# Swapping side chains on a nanobody aimed at an Hpt domain

The target is an Hpt domain-containing protein from Roseobacteraceae, and the sequence here may be just one domain of it. The site is mostly helical, with a hydrophobic patch, a short glycine loop and several acidic side chains.

Target sequence: MCRQISRSPLQRLLVAIGGGRDDLDELRSEYLSMAPELVQRLIGAHARGDLETLRITAHELKYNARDFGAEDLADLCEALERRARQGADIDRGELDKIAAAEENARVLLARLDLSDV

The binder is a 119-residue nanobody that starts as: QVQLVESGGGLVQAGGTLKLSCAASGSISSFYIMAWYRQAPGKQRELVASILSSGRTKYADSVKGRFTISKDNAENTLYLRMNSLKPEDTAVYYCKALERLRYGYEEYWGQGTQVTVSS

A model of the two together, with the target as the first chain:
Amino acid sequence: MCRQISRSPLQRLLVAIGGGRDDLDELRSEYLSMAPELVQRLIGAHARGDLETLRITAHELKYNARDFGAEDLADLCEALERRARQGADIDRGELDKIAAAEENARVLLARLDLSDV
Amino acid sequence: QVQLVESGGGLVQAGGTLKLSCAASGSISSFYIMAWYRQAPGKQRELVASILSSGRTKYADSVKGRFTISKDNAENTLYLRMNSLKPEDTAVYYCKALERLRYGYEEYWGQGTQVTVSS
């Protein structure tokens, strides 16, 4: 079950970029476009057994998800990154959870009214 | 840590052109945003122009059509081309960058470069 988008990370990012909600909206749009592509990259890397690409991509998605308040997604990516670093056998189910969390966060984040940030 | 060094300021007559540069000591390709701010004596620092990670640009209304922000990822340098300069553009111009990090981001500022526009 995915949590709602945390507003605190978005509030910090808004301040850091100079307070422009239109700029935050542009960064949100960039994230919404990029996150599904990163999930596809994870799936492809897993299918090839490419643990290095899997780890790097999980790391990238983790950072981006946390910046935009998608904390459940970020936590799943952190766990995947750790397991890949340890050389653990990564099952498809872990990737399926990440894909579902990304889709849920994407819908919630797209609907979020930035005037409430 | 990223260091930002501005250059290209100076004294110019109204109507003139200047090009500011901001050299970064690290890779700028993954920054969330880079921007030019300016501060005139006795005033608050204000955003002049910004360029987002996507390459999209934003300008203060007072400079639209006159100033152009750009960056060169290969040279790790941010630029501001300022055309049709006015006395009210007189200020110290600062380069700002927001670097994406593992747990958030870090803000960097240059030391600033003086632009003085005489009438």

Every structure below is computed, and every gain, loss or tie is an estimate rather than a measurement. Each mutant is compared with the incumbent, the best design so far. Numbering is sequential along each chain, with no antibody scheme.

## L98V

Binder Leu98, in CDR3, rests against target Ala16. The predicted effect of shortening it to valine is favorable, and L98V joins the incumbent. Val98 touches the same alanine, so the contacts alone don't explain the gain.

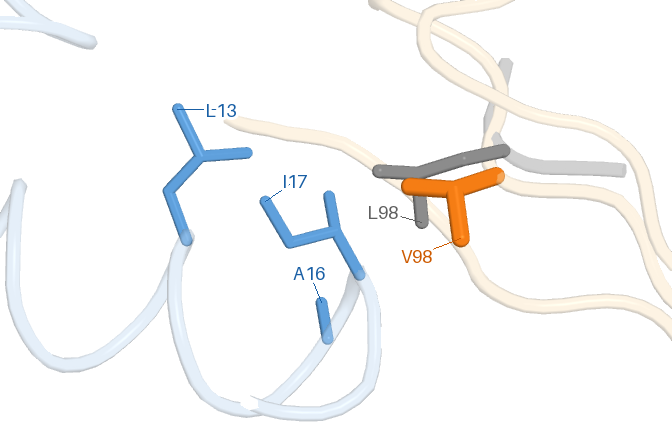
L98V near target Leu13, Ala16 and Ile17, with the old side chain gray, the new one orange and target residues blue. These views use one predicted model apiece and draw its polar contacts as dashes; only those that persist from model to model count as bonds in the text.

## L52D

In CDR2, binder Leu52 lies against target Asp23, Glu26 and Leu27. With aspartate there, binding is predicted to be far looser than the incumbent's. No reliable pose emerges, plausibly because the swap removes hydrophobic surface and sets a negative charge beside two acids.

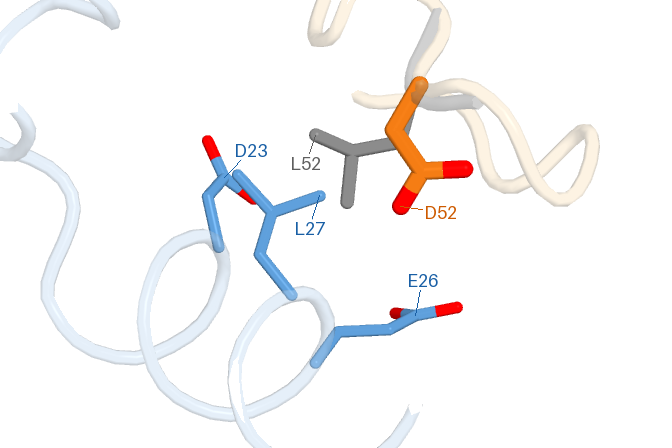
L52D laid onto the earlier pose, near target Asp23, Glu26 and Leu27.

## I33V

Binder Ile33, in CDR1, meets target Ile17. Trimming it to valine is expected to leave the binder holding less tightly. Val33 still reaches Ile17, but with one carbon fewer it may fill the space less well.

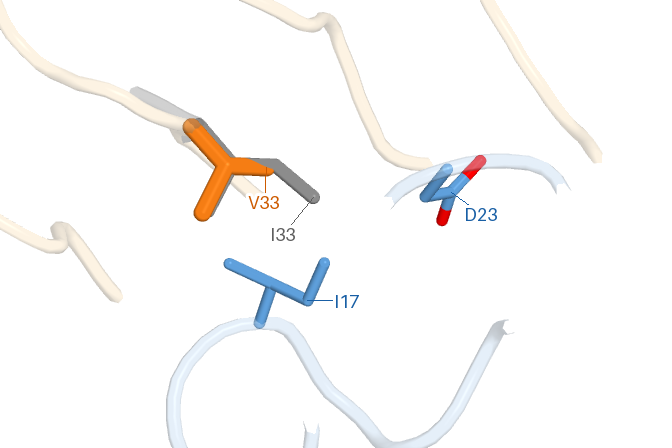
I33V near target Ile17 and Asp23.

## K96R

Binder Lys96, in CDR3, hydrogen-bonds to the backbone of target Ala16. With arginine in its place, modelled binding drops. The hydrogen bond survives, leaving the cause unclear, though the broader guanidinium tip may be harder to accommodate.

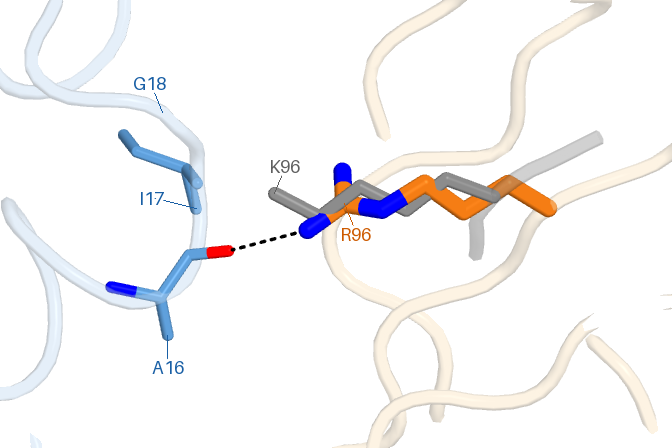
K96R near target Ala16, Ile17 and Gly18.

## L52W

This swap puts tryptophan where binder Leu52 touches target Asp23, Glu26 and Leu27. Following L52W, the nanobody is predicted to bind much more weakly. It finds no convincing placement, perhaps because the double ring is too large for the space.

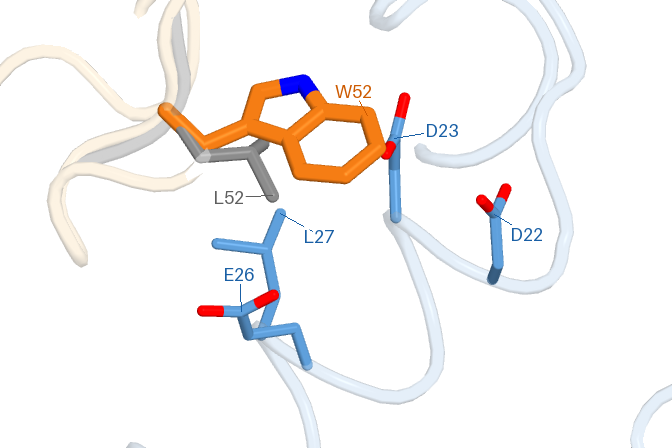
L52W laid onto the earlier pose, near target Asp22, Asp23, Glu26 and Leu27.

## R102E

Binder Arg102, in CDR3, touches target His59 and sits near the positive Lys62 and Arg85. Reversing its charge has an unfavorable computed effect on binding.

Glu102 keeps His59 and adds packing and a backbone hydrogen bond with target Tyr63. Elsewhere, however, binder Arg56 loses its salt bridge to target Glu26, which may outweigh any relief from repulsion.

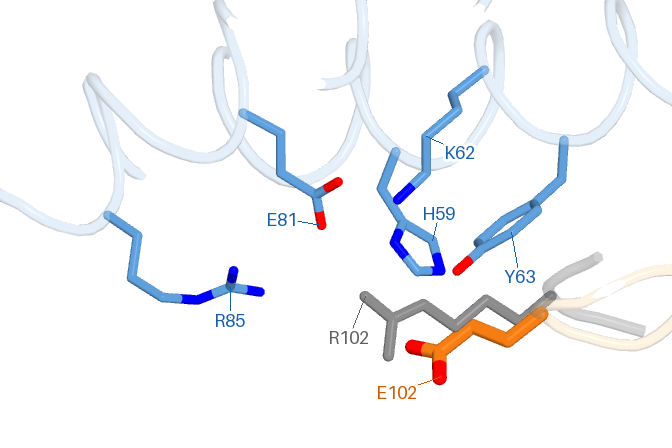
R102E near target His59, Lys62, Tyr63, Glu81 and Arg85.

## R56Y

Binder Arg56, in CDR2, forms salt bridges with target Asp22, Asp23 and Glu26 and hydrogen-bonds to the Asp22 backbone. The tyrosine mutant is predicted to be a looser binder than the incumbent.

Tyr56 only leans on Glu26, and binder Ser54 loses hydrogen bonds to target Glu26 and Glu30, although binder Tyr105 gains contact with target Asp67. This acidic stretch seems to prefer a positive partner.

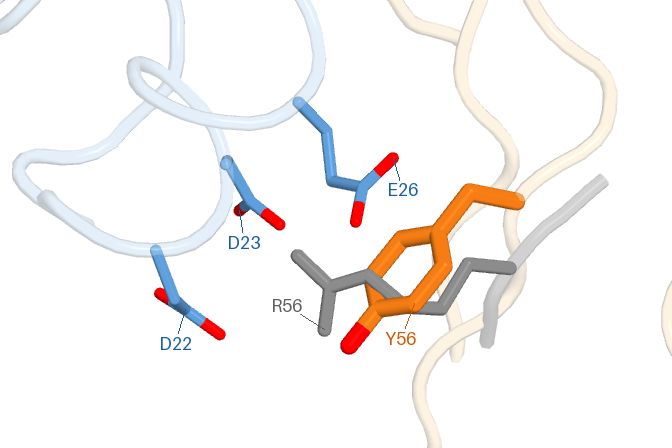
R56Y near target Asp22, Asp23 and Glu26.

## Y105D

Binder Tyr105, in CDR3, lies across target Arg12, Leu13 and Ala16, hydrogen-bonding to the backbone of the first two. Aspartate here is expected to leave the binder holding far less tightly. The pose becomes uncertain, probably because a short, charged side chain cannot replace the ring's packing.

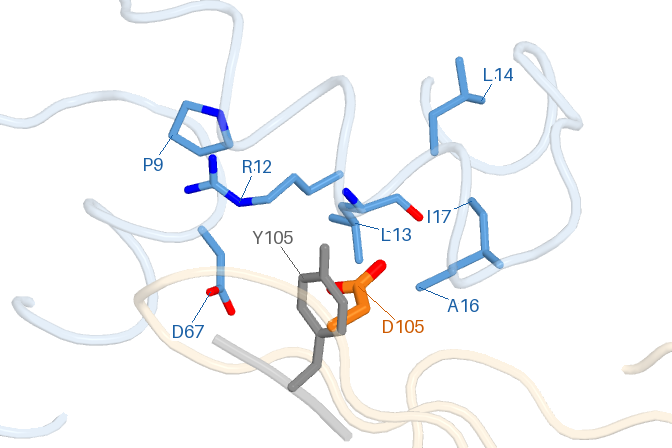
Y105D laid onto the earlier pose, near target residues including Arg12, Leu13, Ala16 and Asp67.

## K58Y

Binder Lys58, in CDR2, makes salt bridges with target Asp22 and Asp23. With tyrosine there, modelled binding falls sharply. There is no dependable pose to inspect, so the lost charge pairs, the bulky ring or both could be responsible.

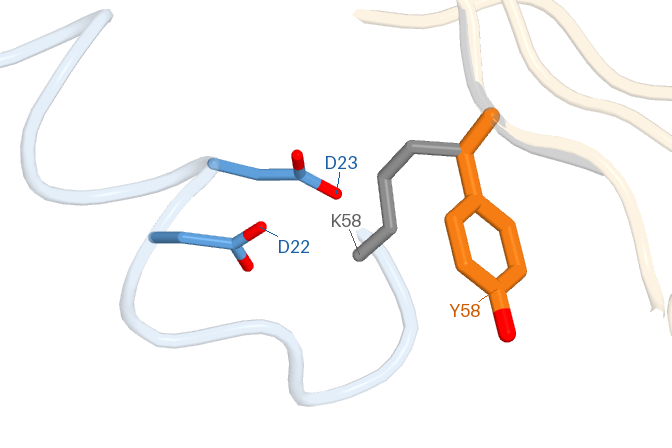
K58Y laid onto the earlier pose, near target Asp22 and Asp23.

## L52F

Here phenylalanine replaces binder Leu52 against target Asp23, Glu26 and Leu27. After this swap, predicted binding is much weaker, and no clear pose forms. With aspartate and tryptophan faring similarly, the position appears to need a moderately sized aliphatic side chain.

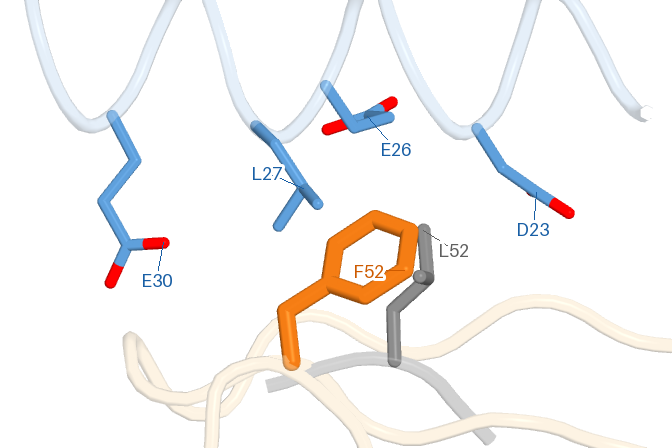
L52F near target Asp23, Glu26, Leu27 and Glu30.

## Y32R

Binder Tyr32, in CDR1, contacts target Leu13, Leu27 and Asp67, with a hydrogen bond to the last. The computed effect of arginine here is unfavorable.

Arg32 gains a salt bridge to Asp67 and a hydrogen bond to target Asn64 but gives up both leucines. Binder Ser54 and Arg56 also lose polar contacts. The new charge pair apparently cannot repay those losses.

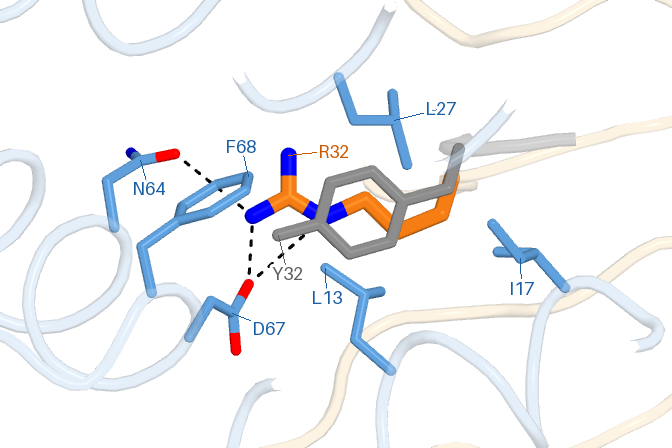
Y32R near target Leu13, Ile17, Leu27, Asn64, Asp67 and Phe68.

## E106Y

Binder Glu106, in CDR3, has no lasting contact with the target. The tyrosine mutant is predicted to bind more tightly than the incumbent, so E106Y is carried forward with L98V.

Tyr106 makes no consistent contact either. Removing a negative charge from a binder facing an acidic site might help, as might a change in loop shape, but the contacts offer no explanation.

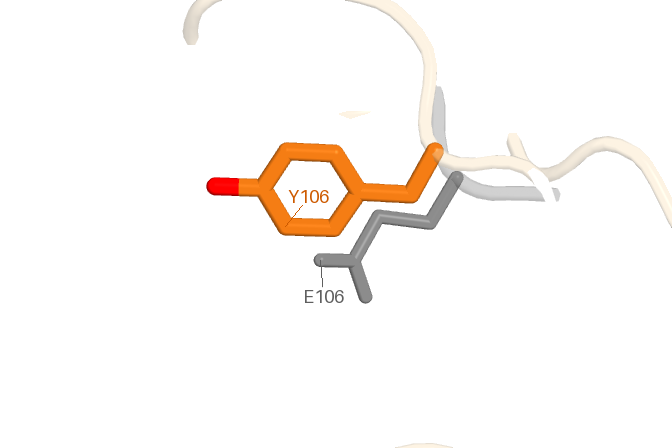
E106Y, with no target residue close enough to draw.

## E107Y

Next door, binder Glu107 only grazes target Ala16. The same swap to tyrosine is expected to leave the binder holding far less tightly. The mutant has no trustworthy pose. So faint a contact hardly accounts for this, and Glu107 may instead help shape CDR3.

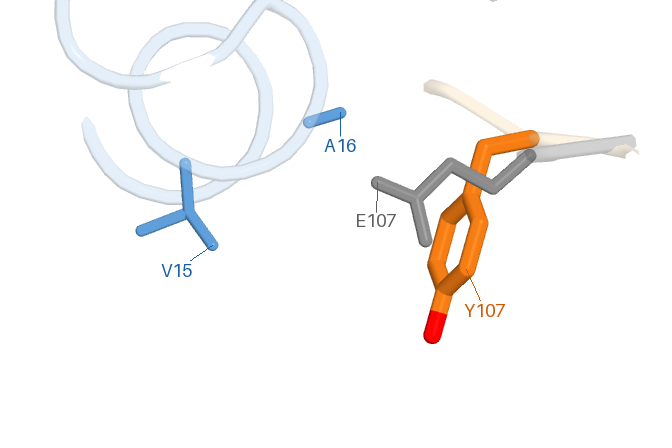
E107Y laid onto the earlier pose, near target Val15 and Ala16.

## K58I

This mutant replaces binder Lys58, the partner of target Asp22 and Asp23, with isoleucine. Modelled binding rises sharply, and K58I joins the incumbent.

Ile58 nestles against target Ile17 and Asp23, and the pose shifts. Binder Ile33 now reaches target Ala16, framework Leu47 meets target Gly18, and binder Ser50 hydrogen-bonds to the Ile17 backbone. In exchange, binder Tyr32 leaves target Leu27 and Phe68, and binder Leu52 leaves Asp23.

Tyrosine and isoleucine both remove the lysine's charge, so their opposite outcomes probably reflect shape. A compact, branched side chain seems to fit beside Ile17 where a ring does not.

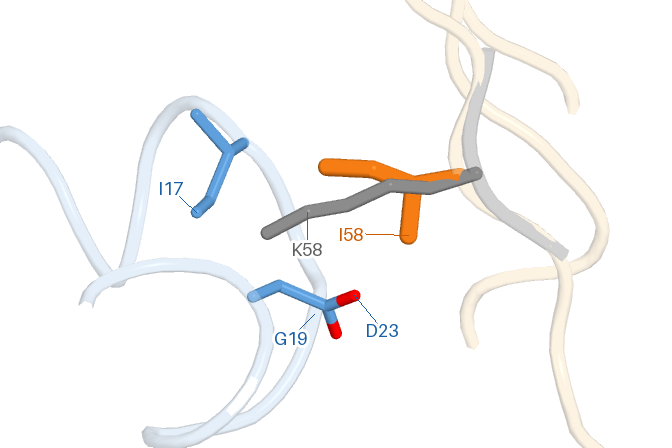
K58I with the old binder laid onto the new pose, near target Ile17, Gly19 and Asp23.

## R56K

In the shifted pose, binder Arg56 forms salt bridges with target Glu26 and Glu30 and lies against Leu27 and Glu30. Following R56K, the nanobody is predicted to bind about as strongly as before, and the incumbent keeps arginine. Lysine reproduces these contacts, suggesting that a long, positive side chain is what matters.

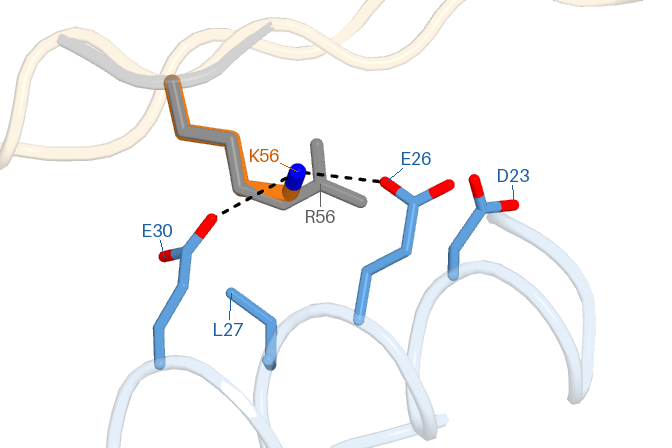
R56K near target Asp23, Glu26, Leu27 and Glu30.

## R100A

Binder Arg100, in CDR3, rests on target Tyr63 and forms a salt bridge with Asp67. The predicted effect of cutting it back to alanine is strongly unfavorable. No reliable pose remains, presumably because a methyl group can supply neither interaction.

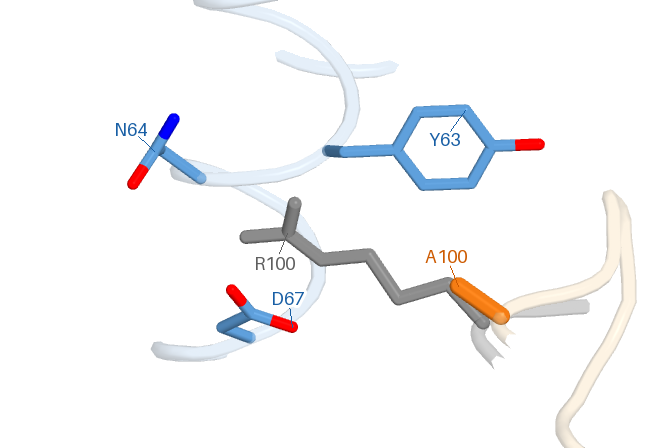
R100A laid onto the earlier pose, near target Tyr63, Asn64 and Asp67.

## Y105F

Binder Tyr105 still covers target Arg12, Leu13 and Ala16, and now hydrogen-bonds to Asp67. The phenylalanine mutant is predicted to be looser than the incumbent. Its ring keeps the packing but loses the hydrogen bond, which suggests the hydroxyl earns its place.

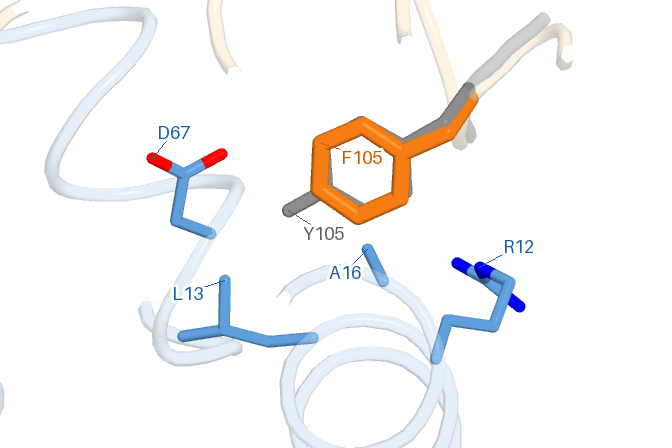
Y105F near target Arg12, Leu13, Ala16 and Asp67.

## The resulting design

The best design is L98V+E106Y+K58I. It is predicted to bind far better than the starting nanobody, and its interface is modelled with confidence.

Final sequence: QVQLVESGGGLVQAGGTLKLSCAASGSISSFYIMAWYRQAPGKQRELVASILSSGRTIYADSVKGRFTISKDNAENTLYLRMNSLKPEDTAVYYCKAVERLRYGYYEYWGQGTQVTVSS

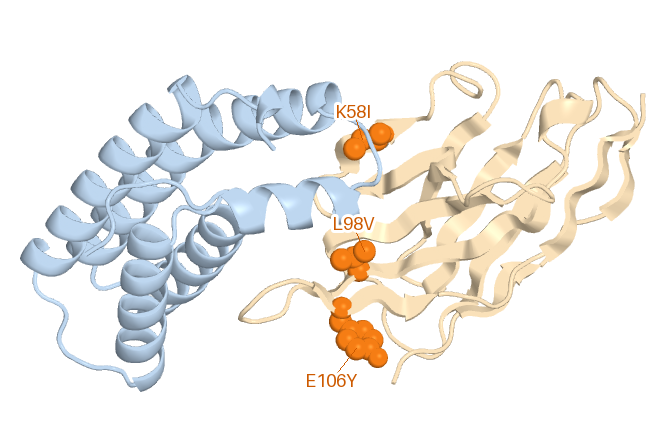
The whole final complex, with the target pale blue, the binder pale orange and side chains that differ from the start as orange spheres.

## What this target wants

The predictions favor compact hydrophobic side chains against target Ala16, Ile17 and Leu27: isoleucine at binder positions 33 and 58, and leucine at 52. Binder Ser50 and Lys96 add hydrogen bonds to the nearby target backbone. Val98 and Tyr106 are also favored, for reasons the contacts leave open.

Around that patch, the target's acids call for polar partners. Binder Tyr32 and Tyr105 combine ring packing with hydrogen bonds to target Asp67, which also pairs with binder Arg100. Either arginine or lysine at binder position 56 suits target Glu26 and Glu30.

The predictions argue against aromatic rings at binder positions 52, 58 and 107, aspartate at 52 or 105, arginine at 32 or 96, glutamate at 102, and shortening Ile33 or Arg100. Salt bridges are best judged one at a time, since the largest predicted gain trades a lysine's charge pairs for hydrophobic packing.